The target was a STAS/SEC14 domain-containing protein from Sphingomonas.

Target sequence: MSLSDHYTIAFDAPTRTLHIVTNGFWSLPVTTMFSADLLARGAALRLRHGSFCTLADLRQAAIQPTQVIDALAAMMPKALKLTSAPIAAVVGSSLAKLQTERYLSAPNCRTFLDYDAAVAWMRETFAG

Starting minibinder sequence: MSEEERETLRRAREFLERLIRYAEDDPELARDARHALDVLSEDGDEFDVFVARGVLSFAREAAS

Folding the sequences together gives this model.
């Protein structure tokens, strides 16, 4: 099963937006690969393009096991230090929102049930 | 952390330090390099190597 079945990370240069899509149920190996990919790409993008905002579309992700959430929480402080620009996450349920907020808990992060609201907040907050 | 990973961190830090000192014509790049170096100044955690690989990926592209 390839990693693209679990996530994609793509940068849209005109809007300076990092687009993340996650899918399905994750294992610890998938979580590790995502963390490496995100941190490496984020650092390179910061140097190439400067500050950027993030839209994380988590609507197709499963509720993850606790060990995956713990691994994401361990990595996230490093990722959050790479940017102070807005990070908008979109989730498919209130349970997913609670789970996401365990590892995305910073002043520049917000989690939404509504995709259009997430995009609007991100764009209004990222006025540059 | 392996010796290879420590070398990756060292090389990434050295590159960022050079950018800060010698990127006079690009003050935004120097500012972003200072930010990235501050991220890497946290010693030894497993995620530093992933950030460093991103820095070196950028360095390879800048050299070509």
């Amino acid at each position: 099963m390839s990693l693209s079945d679990h996530y994609t990370i793509a940068f849209d240069a005109p809007t300076r937006t990092l687009h993340i899509v996650t899918n399905g149920f994750w294992s610890l190996p998938v979580t590790t690969m995502f963390s490496a990919d995100l941190l490496a790409r984020g650092a390179a993008l910061r140097l190439r393009h400067g500050s950027f905002c993030t839209l994380a579309d988590l609507r197709q992700a499963a509720i993850q096991p606790t060990q995956v959430i713990d691994a994401l929480a361990a990595m996230m402080p490093k990722a959050l230090k790479l940017t102070s620009a807005p990070i908008a996450a979109v989730v498919g349920s209130s349970l997913a929102k609670l789970q996401t907020e365990r590892y995305l808990s910073a002043p520049n992060c917000r989690t939404f049930l509504d995709y259009d609201a997430a995009v609007a907040w991100m764009r209004e907050t990222f006025a540059g | 952390m392996s010796e290879e990973e420590r070398e990756t961190l060292r090389r990434a830090r050295e590159f960022l330090e050079r950018l800060i000192r010698y990127a006079e014509d690009d003050p935004e790049l120097a500012r972003d390099a200072r930010h990235a170096l501050d991220v890497l100044s946290e010693d030894g955690d497993e995620f530093d190597v992933f950030v460093a690989r991103g820095v070196l990926s950028f360095a390879r592209e800048a050299a070509s």

Every structure and every change in binding described here was computed, not measured.

## Candidate 1

The p.Asp32Asn and p.Ala36Gly changes, both in the binder's second helix, were together predicted to help binding greatly. Asp32 had formed a salt bridge with target Arg46. The neutral Asn32 instead hydrogen-bonded to that arginine, including its backbone, and packed against target Leu47. Binder Ala36 had only grazed Leu47, and Gly36 made no lasting contact. Binder Glu42 and Asp45 lost their salt bridges to target Lys81 and Lys78. Neither edit could be credited alone, and both were carried forward.

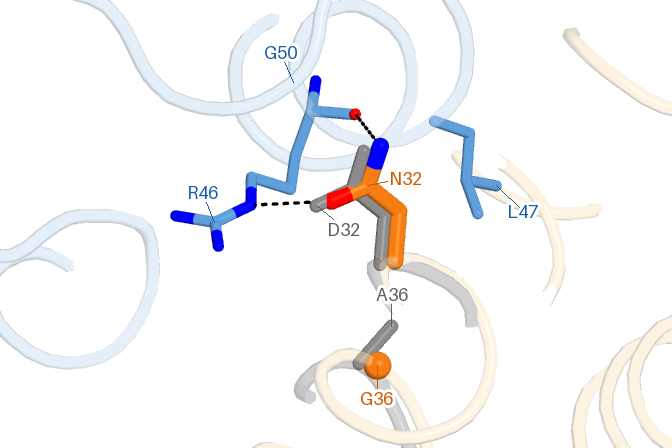
The p.Asp32Asn and p.Ala36Gly edits near target Arg46, Leu47 and Gly50, with old side chains gray, new ones orange and target residues blue. Throughout, dashed lines are the polar contacts of just the one model drawn; the text goes by what most predictions agree on, which may be fewer bonds.

## Candidate 2

One would expect the p.Leu29Phe and p.Phe50Ser variant to bind far more weakly than the best design so far. In the second helix, Phe29 lost the faint contact that leucine had made with target Leu47, and binder Asn32 lost some contacts too. In the third helix, Ser50 still touched target Ala36 and Leu39. A small polar side chain probably covered this nonpolar patch poorly, although either edit could have been responsible.

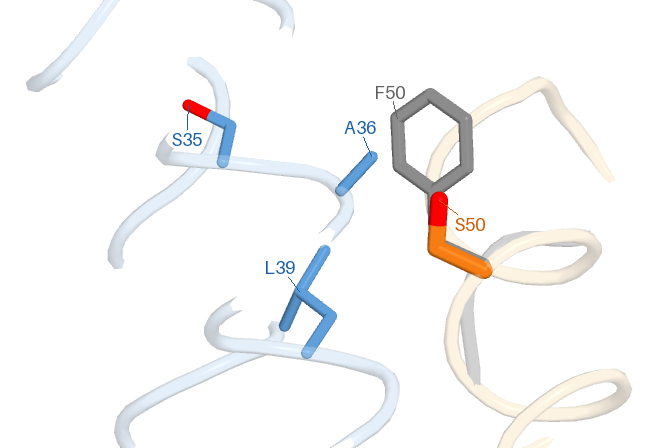
The p.Phe50Ser edit beside target Ser35, Ala36 and Leu39.

## Candidate 3

Introducing p.Asn32Trp into the binder sharply decreased its predicted affinity. Asn32 had hydrogen-bonded to target Arg46, whereas the tryptophan variant could not be placed reliably on the target. The bulky ring may have been unable to reproduce asparagine's compact polar fit.

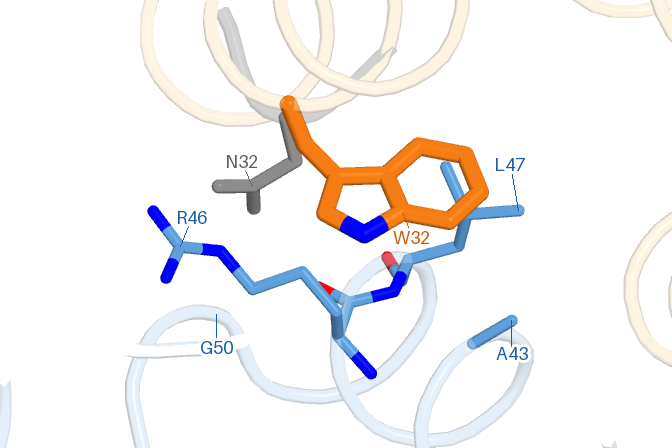
The p.Asn32Trp edit laid onto the earlier design's pose, near target Ala43, Arg46 and Leu47.

## Candidate 4

With p.Glu28His, modelled binding showed essentially no change from the best design so far. Glu28, in the binder's second helix, had only brushed target His49 and Gly50, and His28 made no lasting contact, suggesting a peripheral position. Small contact gains by binder Asn32 and Val51 brought no evident benefit, and the edit was not kept.

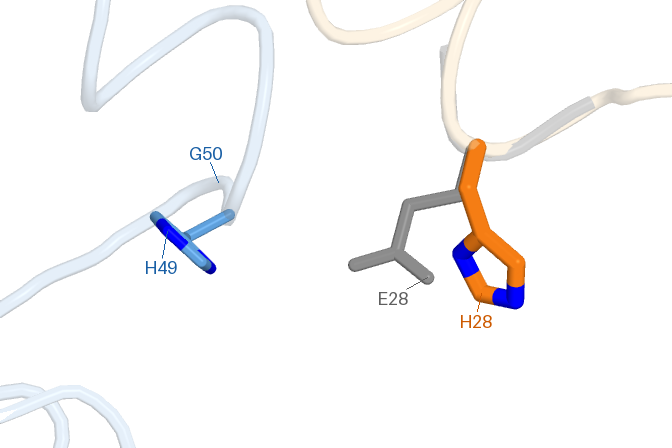
The p.Glu28His edit near target His49 and Gly50.

## Candidate 5

The p.Leu19Met and p.Phe50Tyr changes were predicted to be neutral together. In the binder's first helix, Leu19 had scarcely reached target Leu47, and Met19 had no steady partner. Binder Tyr50 rested on target Ala36 and Leu39 as phenylalanine had, presumably because it retained the aromatic ring. Neither edit was adopted.

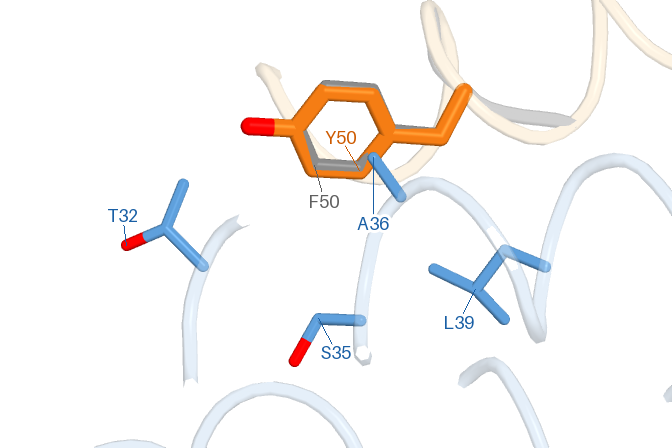
The p.Phe50Tyr edit beside target Thr32, Ser35, Ala36 and Leu39.

## Candidate 6

One would expect the p.His35Ile variant to bind about as tightly as the best design so far. His35, in the second helix, had packed against target Arg46 and hydrogen-bonded to the backbone of target Lys81 and Leu82. Isoleucine, whose side chain cannot form hydrogen bonds, only skimmed all three. The contacts did not explain why this cost so little, and histidine stayed.

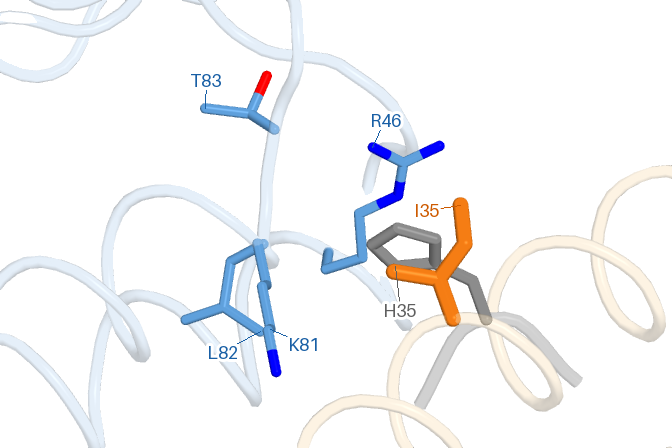
The p.His35Ile edit near target Arg46, Lys81 and Leu82.

## Candidate 7

Introducing p.Asn32Lys and p.Asp48Glu greatly decreased the binder's predicted affinity. No dependable pose emerged, so the fate of Asn32's hydrogen bonds, and of the salt bridge from third-helix Asp48 to target Lys78, was unknown. Lysine would bring a positive charge close to target Arg46, while glutamate would lengthen the acidic side chain. Repulsion was a plausible cause, but the edits were not separated.

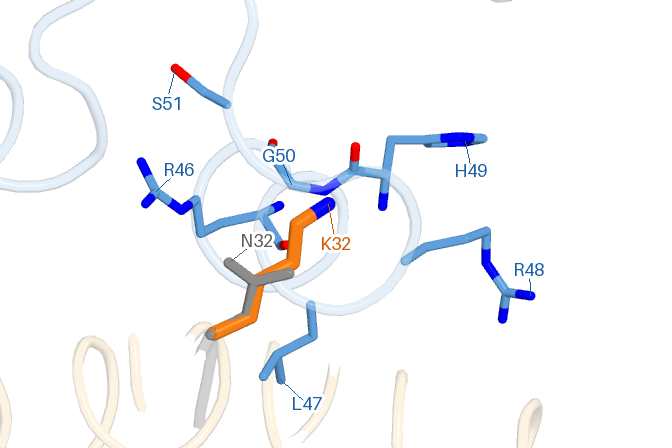
The p.Asn32Lys edit laid onto the earlier design's pose, near target Arg46, Leu47 and Arg48.

## Candidate 8

The pairing of p.Leu19Phe and p.Asp45Glu was a large predicted regression from the best design so far. Binder Leu19 and the loop residue Asp45 had made only glancing contact with target Leu47 and Lys78, respectively, yet the variant had no trustworthy pose. Such slight contacts did not account for the result.

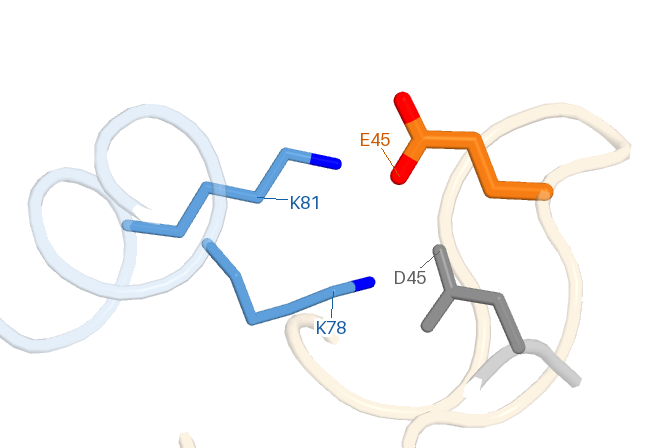
The p.Asp45Glu edit laid onto the earlier design's pose, near target Lys78 and Lys81.

## Candidate 9

The p.Phe50Leu change was neutral for predicted binding. Binder Leu50 covered target Ala36 and Leu39 as phenylalanine had, suggesting that a sizeable hydrophobic side chain sufficed without a ring. Elsewhere, binder Asn32 gained a hydrogen bond to the backbone of target Leu47, and binder Val39 stopped packing against target Lys78. Phe50 was retained.

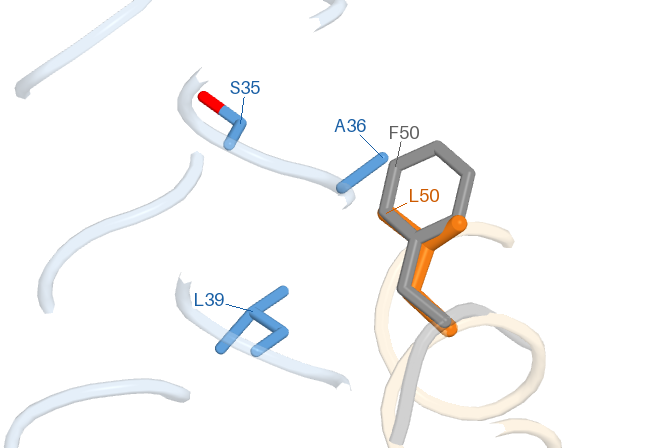
The p.Phe50Leu edit beside target Ser35, Ala36 and Leu39.

## Candidate 10

One would expect the p.Phe50Thr variant to bind much more weakly than the best design so far. Binder Thr50 still touched target Ala36 and Leu39 and added Ala40, so the list of neighbours did not explain the drop. Like serine, threonine is small and polar, and it probably buried less nonpolar surface than phenylalanine, tyrosine or leucine.

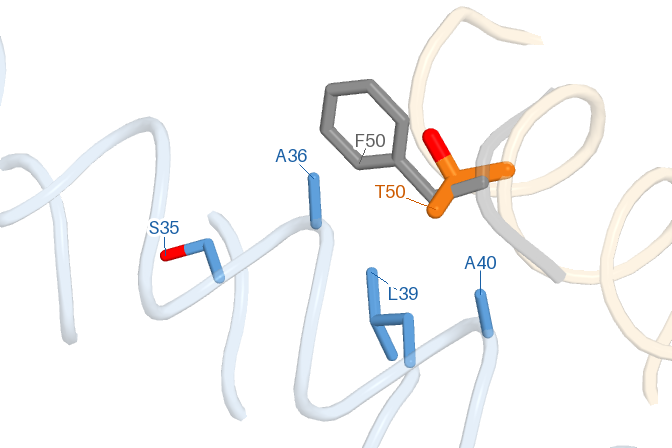
The p.Phe50Thr edit beside target Ala36, Leu39 and Ala40.

## Candidate 11

Introducing p.Asn32Lys and p.Phe50Lys into the binder decreased its predicted affinity steeply. The complex could not be modelled with confidence. One lysine replaced a hydrogen-bond partner of the positively charged target Arg46, and the other replaced the hydrophobic cover on target Ala36 and Leu39. Either charge could have been unwelcome.

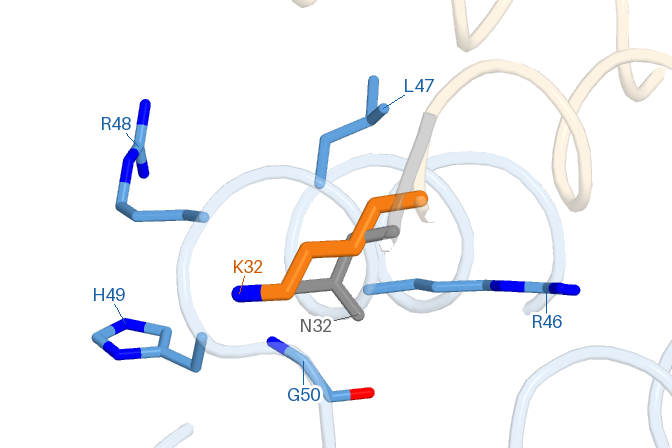
The p.Asn32Lys edit near target Arg46, Leu47 and Arg48.

## Candidate 12

The p.Gly36Met edit gave a clear predicted improvement on the best design so far. Where glycine had made no lasting contact, Met36 reached from the second helix to target Ala43, Arg46, Leu47 and Leu82. Its long, flexible side chain apparently filled a largely nonpolar hollow that glycine and alanine had left open, and methionine also favors helices more than glycine does. Binder Asn32 gave up its contacts with Leu47 and the Arg46 backbone, and binder Val39 lost touch with Leu82. The edit was carried forward.

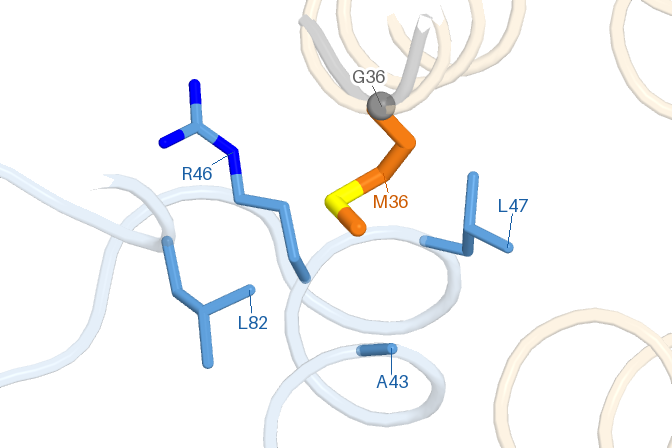
The p.Gly36Met edit among target Ala43, Arg46, Leu47 and Leu82.

## Candidate 13

The p.Val51Leu change was predicted to be neutral for binding. In the third helix, Val51 had packed against target Leu39 and Lys78. Leu51 kept Leu39 but traded Lys78 for Ala43, apparently an even exchange, while binder Leu29 came to rest on target Leu47. Valine stayed.

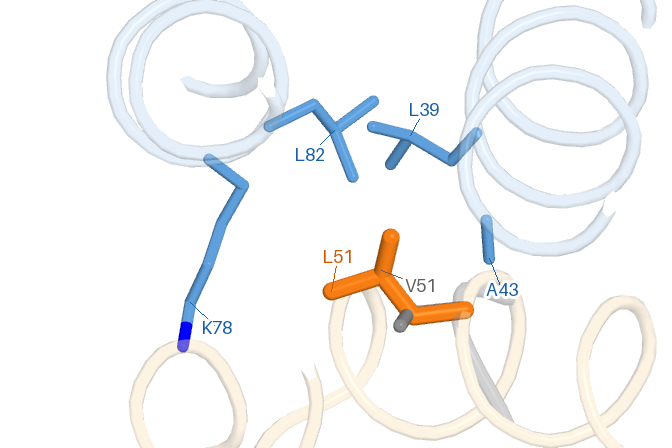
The p.Val51Leu edit near target Leu39, Ala43, Lys78 and Leu82.

## Candidate 14

One would expect the p.Asn32Val variant to bind more weakly than the best design so far. Binder Val32 packed against target Arg46 and Leu47 but lacked asparagine's hydrogen bond to Arg46. Binder His35 also lost its bond to the backbone of target Leu82. Nonpolar packing seemed a poor substitute for a small, neutral polar group here.

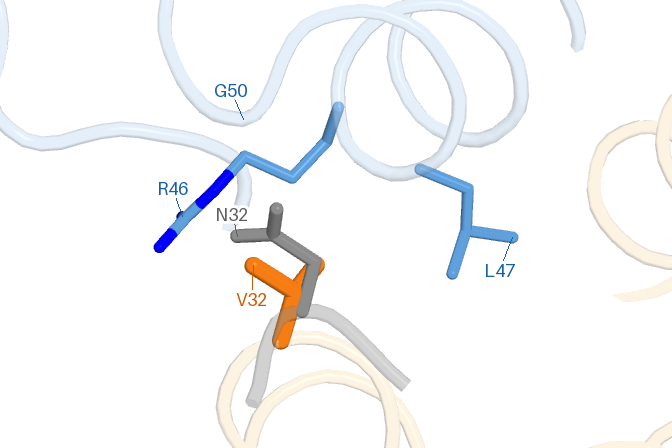
The p.Asn32Val edit near target Arg46, Leu47 and Gly50.

## Candidate 15

Introducing p.Glu14Ala and p.Val51Leu left the binder's predicted affinity about unchanged. Position 14, in the first helix, had no steady target contact before or after. Leu51 this time kept target Leu39 and Lys78 and added Ala43 and Leu82, without evident benefit. Neither edit was kept.

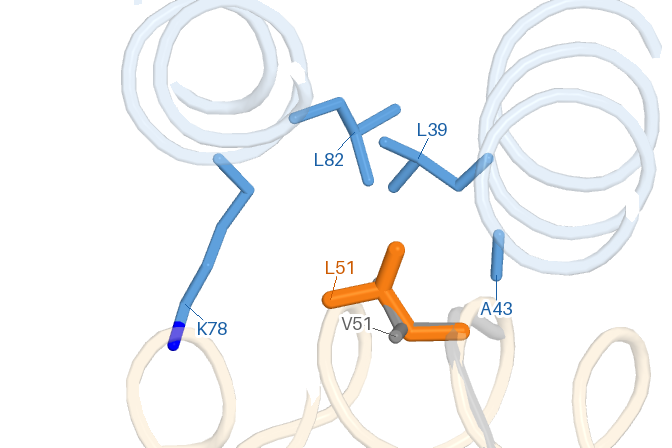
The p.Val51Leu edit beside target Leu39, Ala43, Lys78 and Leu82.

## Candidate 16

With p.Val51Ala, modelled binding stayed level with the best design so far. Binder Ala51 gave up valine's packing and only grazed target Leu39, Ala40 and Ala43, while binder Asp48 gained packing against target Lys78. Since both shrinking and enlarging the side chain were tolerated, its exact size probably mattered little. Valine was retained.

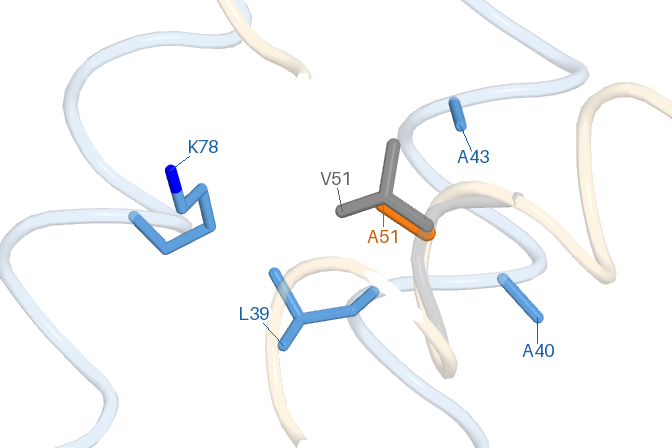
The p.Val51Ala edit near target Leu39, Ala40, Ala43 and Lys78.

## Candidate 17

The p.Ala30Val and p.Val51Leu changes were together predicted to be neutral. Position 30, in the binder's second helix, stayed out of steady contact with the target. Leu51 added target Ala43 to valine's partners, Leu39 and Lys78, again with no apparent gain. Neither edit was adopted.

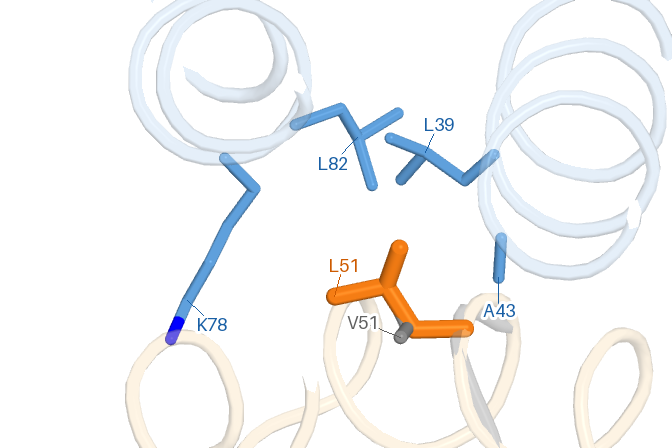
The p.Val51Leu edit among target Leu39, Ala43, Lys78 and Leu82.

## The final design

Candidate 12 was the best overall. It differed from the start by p.Asp32Asn and p.Ala36Met, had a confidently modelled interface, and was predicted to bind far better.

Final sequence: MSEEERETLRRAREFLERLIRYAEDDPELARNARHMLDVLSEDGDEFDVFVARGVLSFAREAAS

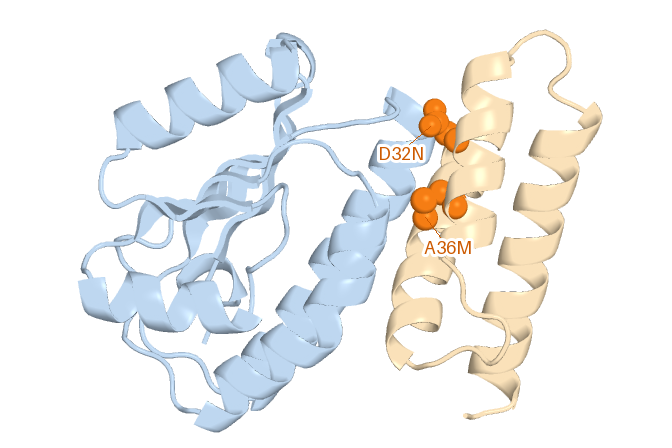
The final complex, with the target pale blue, the binder pale orange and side chains that differ from the start as orange spheres.

## What the target wanted

The predictions favored hydrophobic coverage of the target's helices, with polar partners for its basic residues. At binder position 36, they favored a long nonpolar side chain, methionine, reaching target Ala43, Leu47 and Leu82. Position 50 needed a sizeable hydrophobic group over target Ala36 and Leu39, with phenylalanine, tyrosine and leucine faring alike. Position 32 was best served by asparagine, hydrogen-bonded to target Arg46.

Other modelled contacts were never edited in isolation, so their importance was less certain. Binder Phe47 lay against target Leu39, Ala74, Met75 and Lys78, and binder Leu16, Val55 and Phe58 gathered around target Leu47. The backbone of binder Val39 hydrogen-bonded to target Lys78, while binder Asp48 and Glu61 formed salt bridges with target Lys78 and Arg48, respectively. Binder positions 35 and 51 touched the target but tolerated the substitutions tried.

The predictions argued against small polar residues at binder position 50 and against tryptophan or valine at position 32. Lysine at either site, and p.Leu19Phe with p.Asp45Glu, also looked unfavorable, though these were seen only in paired edits.